The surface that this nanobody covers on the ribonuclease P protein component from Chloroflexota is a patch of beta strands, bordered by loops and a few helical residues. The strands offer a tryptophan, a phenylalanine, a proline and a lysine, while the loops mix small residues with polar and charged ones. Every structure and binding effect described here is computed, and none is measured in a laboratory.

Target sequence: MKRAFRLRQATDFSRVRRNGKSFPHPLVVLVALPNAEGTLRIGVSAGKAVGTAVVRNRAKRQLRASIDQLLPSLASGWDLIFLARGPIRDADFDQISTGVRSVLQRAGLLQRESAELNDRARLLH

Starting nanobody: QVQLQESGGGSVQPGGSLTLSCAASGYDKDFARFGWFRQAPGKENEGVAAIWWIIGFTTYADSVKGRFTISRDNAKDTVYLRMNSLKPEDTAIYYCASGRGGGAFSGDYKYWGQGTQVTVSS

Computed backbone of the complex, before any changes:
């Protein structure tokens, strides 16, 4: 995930958590808040329920990689926080990616017509 | 194709109220953002209020905050703009618009209604 698109400050996390709308999944919670800047800013968080510092850092890395795969399909103008839940420690990357896609779809933040998917379909014919 | 039809415009005295309606068809509710824009004589088009259909957030221009309320009725496929405490400065043609994305008044308003006139004068 590009660093230019990261929510980094504790005040930004608090603002989004306080004012945003939440979309839960067993592995991850999405909190979404529209912003006036028209940019896409994304943060990830993993609390003590996920595990040790090593386990939490692994979970955050897997969330970022999963989000990076979906960046071309994400609408701009949003502050997004992905909060890891405890069960993520036992999930593989495919399960995490499915969870991330699920919360983004329920929030209405994914475009259905992926250019990558259309390109793959053309290549197969 | 998305089609938008505004109604509810008219003339009113300062301090009065009006409610605008925007009947929408052909839109994808999962991704729809609706906005009200206005254009006063001799001025550029400006965003007034926006609502995201699924997620439910609303946003307002500073000039109308506290006086105007945007809402939606899922059963009627209709977006509303309730305008209270109207001022002469609110006189404009009001347009309903629809698009995608998270910016309230930027960029991606692809579909526009014909507009409805609101006139506030003594």
């Amino acid at each position: 995930m590009k660093r230019a698109f990261r929510l980094r400050q504790a005040t930004d996390f608090s603002r989004v958590r306080r004012n945003g709308k939440s979309f839960p999944h067993p592995l991850v919670v999405l909190v979404a808040l529209p912003n006036a800047e028209g940019t896409l800013r994304i943060g990830v968080s993993a609390g003590k329920a996920v595990g040790t510092a090593v386990v939490r850092n692994r979970a955050k890395r897997q969330l970022r990689a999963s989000i990076d795969q979906l960046l071309p399909s994400l609408a701009s103008g949003w502050d997004l926080i992905f909060l890891a839940r405890g069960p993520i420690r036992d999930a593989d990357f495919d399960q995490i990616s499915t969870g991330v896609r699920s919360v983004l779809q329920r929030a209405g933040l994914l475009q259905r017509e992926s250019a990558e998917l259309n390109d793959r379909a053309r290549l197969l014919h | 194709q998305v089609q938008l039809q505004e109604s509810g415009g008219g003339s009113v005295q300062p301090g009065g109220s009006l409610t605008l309606s925007c009947a929408a068809s052909g839109y994808d509710k999962d991704f729809a953002r609706f906005g009200w824009f206005r254009q006063a004589p001799g001025k550029e088009n400006e965003g007034v209020a926006a609502i995201w259909w699924i997620i439910g957030f609303t946003t307002y221009a500073d000039s109308v905050k506290g006086r105007f309320t945007i809402s939606r009725d899922n059963a009627k496929d209709t977006v509303y703009l309730r305008m209270n405490s109207l001022k002469p400065e609110d006189t404009a043609i009001y347009y309903c618009a629809s698009g995608r994305g998270g910016g309230a008044f930027s960029g991606d308003y692809k579909y526009w209604g014909q507009g409805t006139q609101v006139t506030v004068s003594s």

Residues are numbered sequentially along each chain, not by an antibody scheme, and CDR1, CDR2 and CDR3 are the binder's three recognition loops. Each mutant is made from, and compared with, the best design so far, called the baseline.

Is predicted binding poorer with Asp30Asn in CDR1 and Phe57Leu in CDR2? The starting design has no reliable placement on the target, so neither original residue has known contacts.

Yes, it is predicted to be worse, and both mutations are dropped. The mutant cannot be placed reliably either, so contacts offer no explanation.

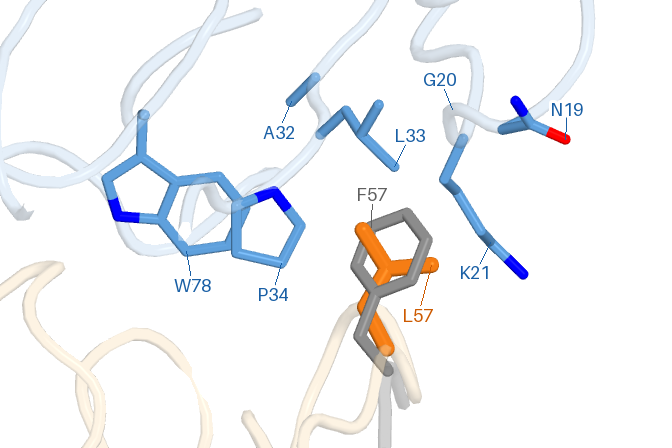
Phe57Leu, with the old side chain in gray, the new one in orange, and target residues including Lys21, Pro34 and Trp78 in blue. Here and below, any dashes link polar atoms that lie close in one sampled model; the description keeps to bonds found in a majority of the models.

Is modelled binding worse or better with Ile54Val, which shortens a CDR2 side chain whose partners are still unknown?

Neither; the prediction is about the same, and Ile54 stays. Where the binder sits remains uncertain.

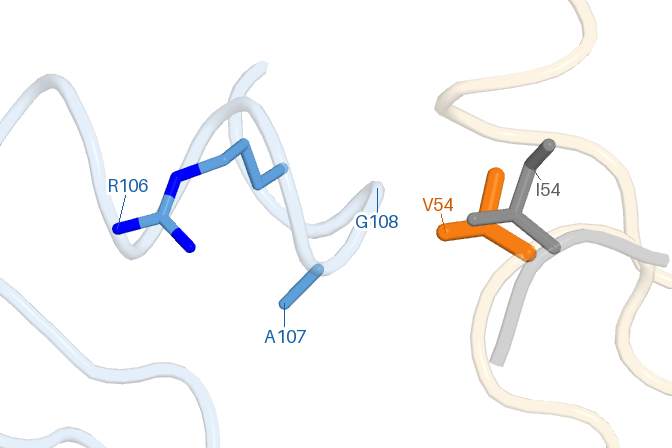
Ile54Val, shown with target residues Arg106, Ala107 and Gly108.

Should Asp28Glu, which lengthens an acidic CDR1 residue with no established contacts, count as a predicted gain in binding?

No, its computed effect is roughly neutral, and it is not kept. The extra carbon brings no dependable pose.

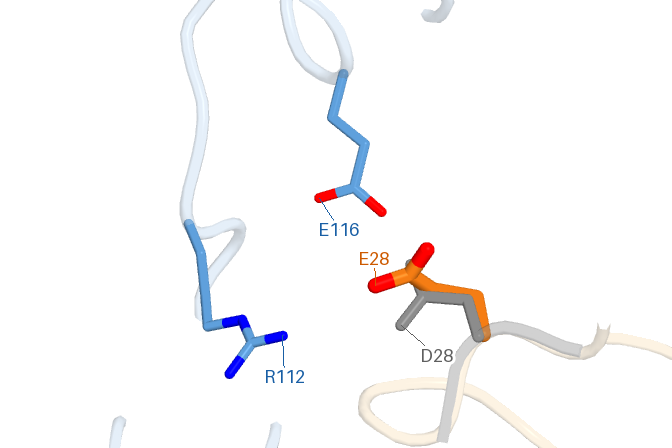
Asp28Glu with target residues Arg112 and Glu116, the old binder laid onto the new pose.

Is the binder expected to attach better after Gly103Tyr, which adds an aromatic ring at a CDR3 position with no known partners?

No, it is expected to attach less well, so Gly103 stays. With no trustworthy pose, the cause is unclear.

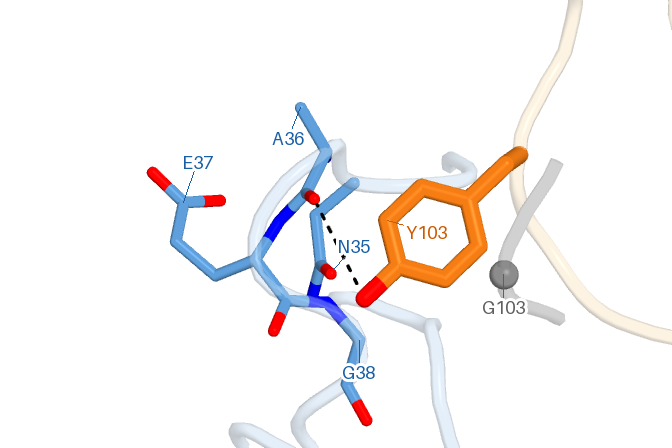
Gly103Tyr, shown with target residues Asn35 through Gly38.

Weaker or stronger in the model: the binder with Phe31Ser, which swaps a CDR1 ring of unknown contacts for a small polar group?

Stronger, by prediction, and this mutant becomes the baseline. The binder now has a well-defined pose, with Ser31 grazing the target's Gly108, Leu110 and Gln111. Because serine makes so little contact, the gain may come from removing a ring that gets in the way.

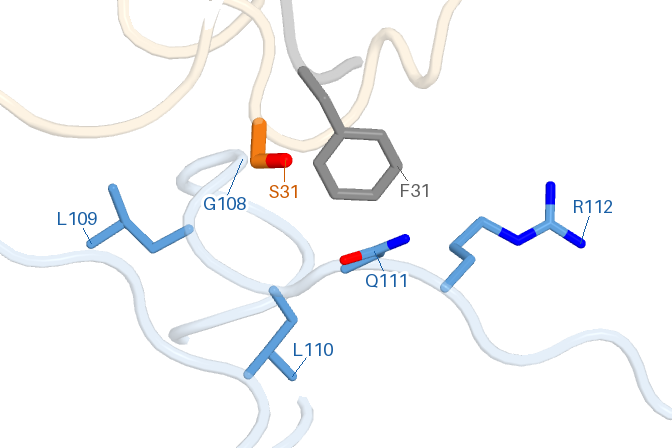
Phe31Ser, shown with target residues Gly108 through Arg112.

Could Gly101Phe boost predicted binding? This CDR3 glycine lies lightly against the target's Ala75, Ser76 and Trp78.

No, predicted binding falls steeply, and the mutation is discarded. The pose becomes uncertain, perhaps because there is no room for a ring so close to the target.

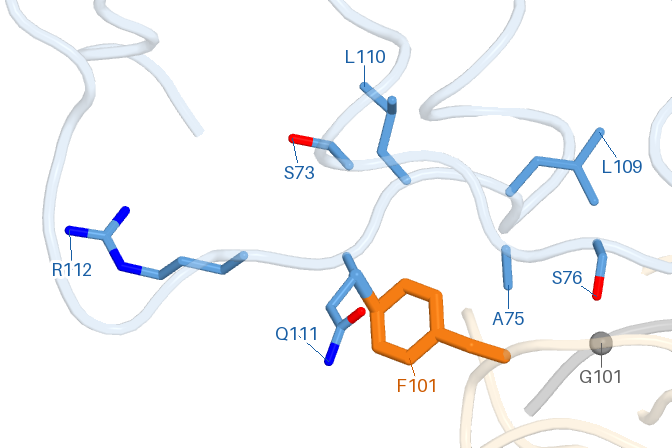
Gly101Phe, shown with target residues including Ala75, Ser76 and Gln111.

Does the model give poorer binding with Trp52Tyr and Phe57Thr in CDR2? Both original rings rest on the target's Pro34 and Trp78, and the binder's Phe57 also covers target residues Gly20, Lys21, Ala32 and Leu33.

Yes, modelled binding is far worse, and both original residues stay. No clear pose survives. Shrinking the two side chains probably removes much of the nonpolar contact, though their separate costs are unknown.

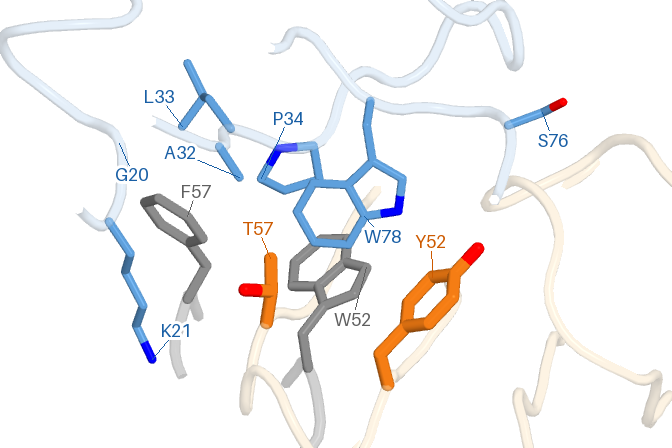
Trp52Tyr and Phe57Thr, shown with target residues including Lys21, Pro34 and Trp78.

Is computed binding worse or better with Ile54Asp, where the CDR2 isoleucine now nestles against the target's Ala107 and Gly108?

Much worse in the computation, so the baseline stands. The binder loses its defined placement. A likely reason is that a carboxylate is costly to bury against alanine and glycine, which offer no compensating charge.

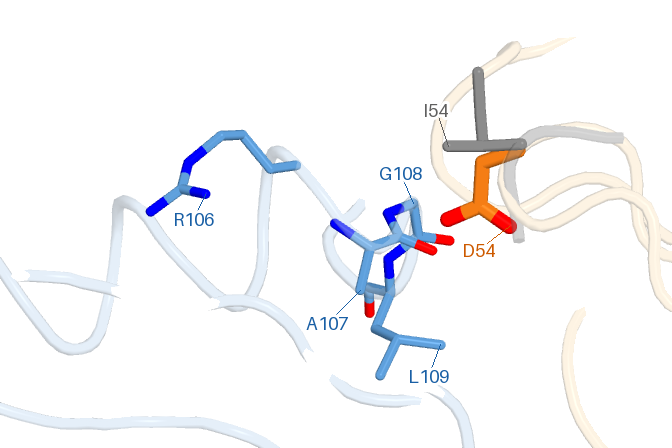
Ile54Asp laid onto the earlier design's pose, with target residues Arg106 through Leu109.

Should Asp30Glu with Gly102Thr be considered a predicted gain? The binder's Asp30 lies against the target's Arg112, forms a salt bridge with it, and shares a backbone hydrogen bond with target Leu109. In CDR3, Gly102 bonds backbone to backbone with target Ser76.

No, the predicted loss is large, and neither mutation is kept. The pose is unresolved. A longer acid could upset the salt bridge, or a branched threonine could distort CDR3, but the pair does not distinguish these.

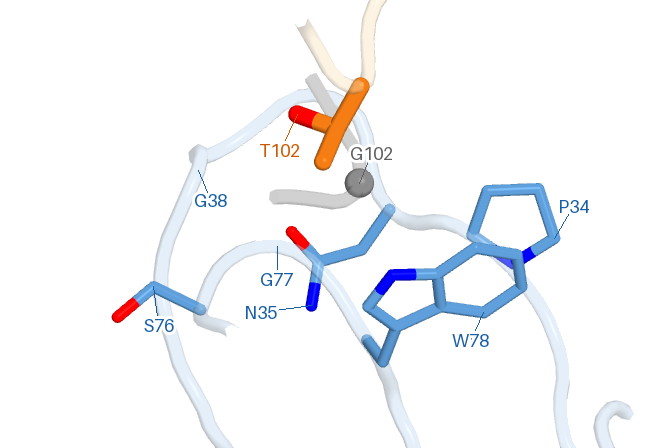
Gly102Thr, shown with target residues including Ser76, Gly77 and Trp78.

Does the modelled binder attach better after Asp30Asn and Ile54Val? Asp30 holds the target's Arg112 and Leu109, while Ile54 meets its Ala107 and Gly108.

Yes, it is predicted to attach better, and both mutations enter the baseline. Asn30 only brushes target residues Gly108, Leu109, Leu110 and Arg112, and Val54 sits against Gly108. These sparser contacts do not explain the gain, but they suggest that the salt bridge is dispensable. Ile54Val alone is neutral in the starting design, a different background, so neither mutation can take the credit.

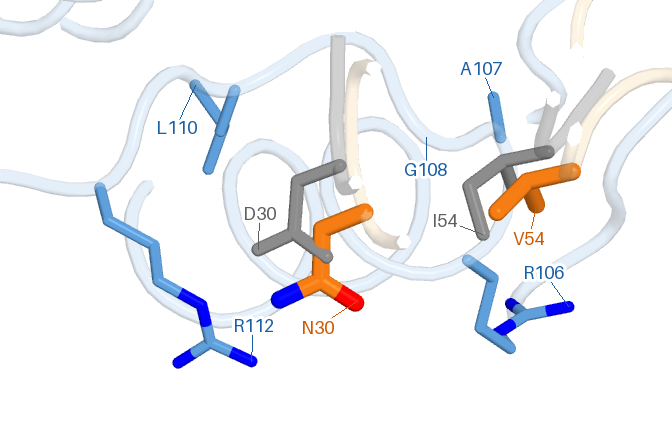
Asp30Asn and Ile54Val, shown with target residues including Ala107, Gly108 and Arg112.

Is a mutant with Asp28Glu and Val54Asn predicted to bind worse than the baseline? Asp28 just reaches the target's Arg112, and Val54 leans on its Gly108.

Yes, far worse by prediction, and both are dropped. No reliable pose remains. Asparagine is the likelier cause, since polar aspartate also does badly at position 54, but it is not tested alone.

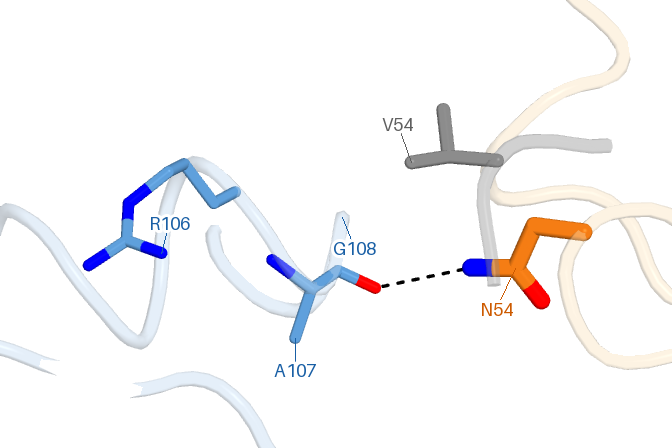
Val54Asn, shown with target residues Arg106, Ala107 and Gly108.

Is predicted binding worse or better with Gly102Val alone, at the glycine whose backbone pairs with the target's Ser76?

The prediction is far worse, and glycine stays. The mutant has no settled position on the target. Glycine allows close approaches and backbone angles that valine resists, and the bond to Ser76 may depend on either.

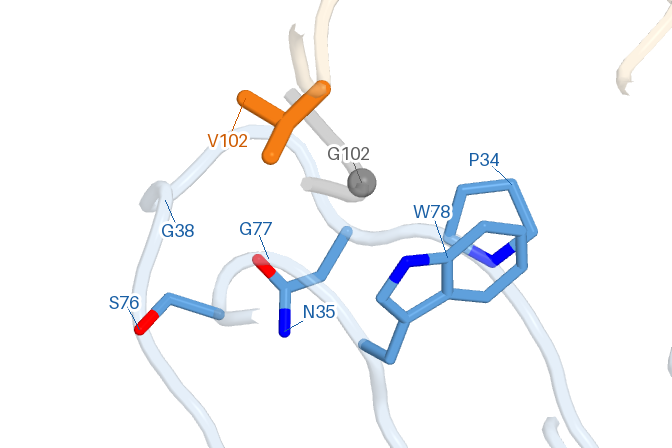
Gly102Val, shown with target residues including Pro34, Ser76 and Trp78.

Do Arg100Lys and Gly102Ile together count as a computed gain? In CDR3, Arg100 lies along the target's Gln111, and Gly102 makes the backbone bond to its Ser76.

No, computed binding drops sharply, leaving the baseline unchanged. The pose is again uncertain. Isoleucine probably meets the same difficulty as valine, which leaves the effect of lysine unknown.

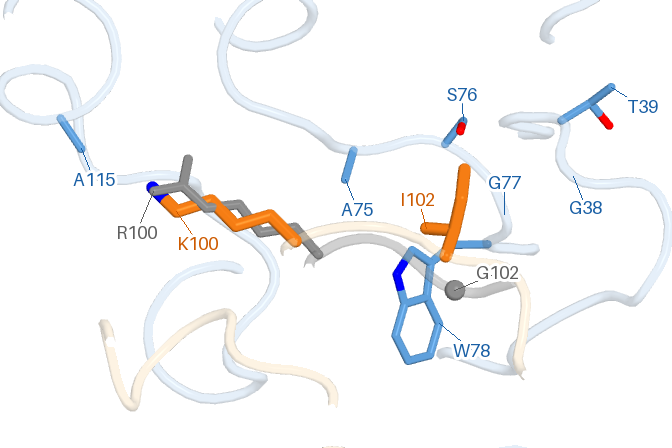
Arg100Lys and Gly102Ile laid onto the earlier design's pose, with target residues including Ala75, Ser76 and Trp78.

Is attachment expected to improve after Ile55Met? This CDR2 isoleucine presses on the target's Lys21, Phe23 and Trp78, and its backbone hydrogen-bonds to that lysine.

No, the binder is expected to attach less well, so Ile55 remains. Methionine touches the same three residues and reaches target Ala107 and Leu109, but the hydrogen bond disappears. Val54 also loses target Gly108, and Phe57 loses target Ala32. The longer side chain seems to gain its contacts by nudging its neighbours out of place.

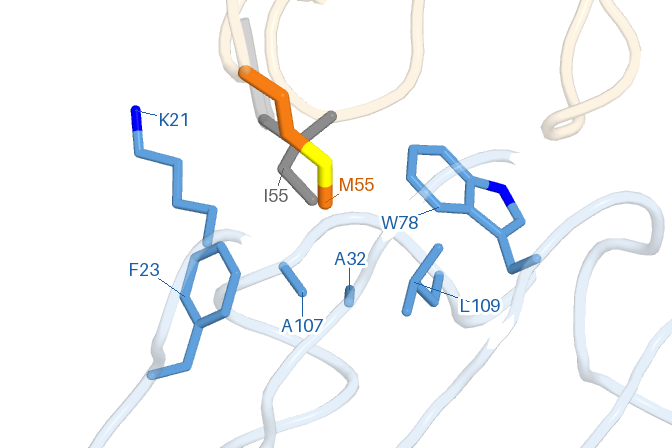
Ile55Met, shown with target residues including Lys21, Phe23, Trp78 and Leu109.

Weaker or stronger in the model: the binder with Arg100Ser and Gly102Asp, replacing the residues that meet the target's Gln111 and Ser76 respectively?

Much weaker, by prediction, and neither is retained. No dependable contacts can be read. Polar, nonpolar and charged replacements of Gly102 all accompany large losses, which points to a need for glycine itself, although only valine is tested alone.

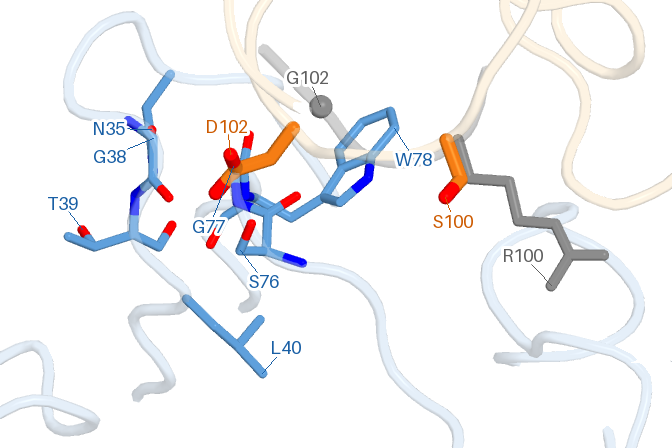
Arg100Ser and Gly102Asp laid onto the earlier design's pose, with target residues including Asn35, Ser76 and Trp78.

Could Gly103Gln raise predicted affinity? This CDR3 glycine skims the target's Asn35, Ser76 and Gly77.

Yes, predicted affinity rises greatly, and the mutant becomes the baseline. Gln103 hydrogen-bonds to the backbone of target Ala36 and rests against target Gly38. Its flexible, amide-tipped side chain plausibly adds an anchor on the exposed backbone of this loop. Tyrosine's poor showing here suggests that bulk alone is not enough, though that result comes from the starting design.

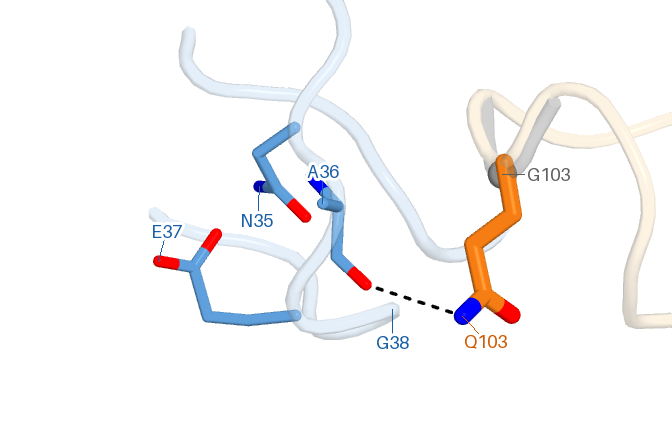
Gly103Gln, shown with target residues Asn35, Ala36, Glu37 and Gly38.

Is modelled binding poorer with Ala104Gly, which removes a methyl group from a CDR3 residue with no lasting target contact?

Yes, it is far worse in the model, and alanine stays. Gly104 has no lasting contact either. Elsewhere, Val54 gains target Ala107, but Trp52 loses target Pro34 and Gly102 loses its backbone bond with target Ser76. Another glycine may leave the loop too flexible to hold its shape.

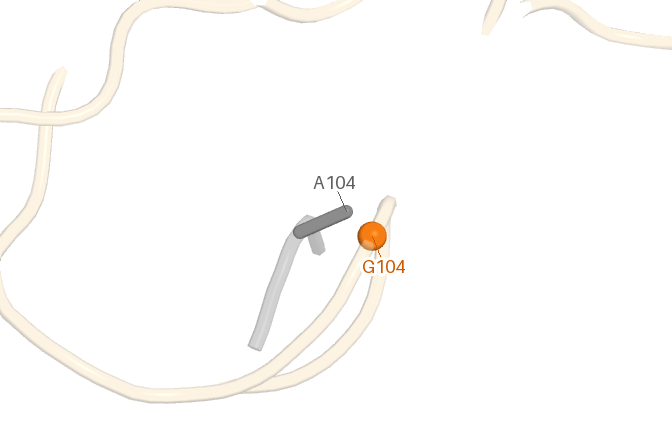
Ala104Gly, with no target residue near enough to be drawn.

Is predicted binding worse or better with Phe105Leu and Asp108Pro, at two CDR3 positions that make no consistent contact with the target?

Worse, the prediction says, and both are set aside. Neither new residue engages the target steadily. The backbones of Asn30 and Gly102 gain hydrogen bonds to target Leu109 and Ser76 respectively, while Gln103 loses its contact with target Gly38. The loop may be reshaped, but the contacts do not clearly explain the loss.

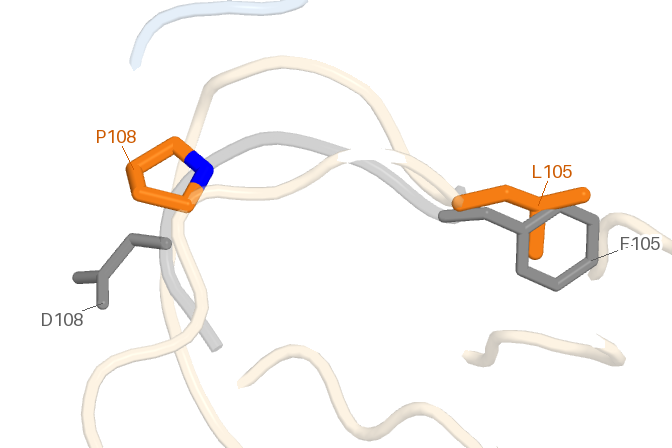
Phe105Leu and Asp108Pro, with no target residue near enough to be drawn.

The best design overall carries Asp30Asn, Phe31Ser, Ile54Val and Gly103Gln. It has a confidently modelled interface and is predicted to bind far better than the starting nanobody.

Its sequence: QVQLQESGGGSVQPGGSLTLSCAASGYDKNSARFGWFRQAPGKENEGVAAIWWVIGFTTYADSVKGRFTISRDNAKDTVYLRMNSLKPEDTAIYYCASGRGGQAFSGDYKYWGQGTQVTVSS

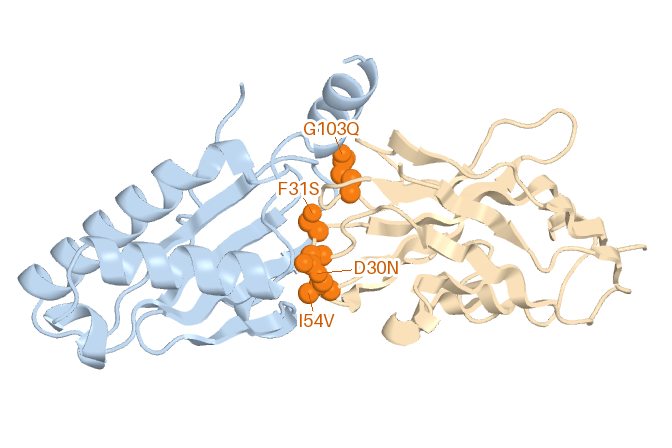
The whole final complex, with the target in pale blue, the binder in pale orange and the side chains that differ from the start as orange spheres.

What does this target want from a binder? The predictions favor a nonpolar CDR2 over the strands around the target's Trp78. The binder's aromatic Trp52 and Phe57 share that tryptophan and target Pro34, while branched Ile55 meets target Phe23 and Trp78 and bonds through its backbone to target Lys21. Position 54 suits a compact nonpolar residue, such as valine, against target Gly108.

In CDR3, they favor glycine at 101 and 102, the latter pairing with the backbone of target Ser76, and glutamine at 103 to reach the backbone of target Ala36. Alanine at 104 appears to support this arrangement indirectly. At the rim, the binder's Arg100 meets target Gln111 and its Asp28 meets target Arg112, although neither is shown to be essential. Position 31 does better with serine than with phenylalanine, and position 30 need not be charged.

The predictions argue against polar or charged residues at 54, methionine at 55, shrinking the aromatics at 52 and 57 together, a ring at 101, and replacing Gly102. They also advise care at 104, 105 and 108, where mutations can lower computed binding without any steady contact with the target.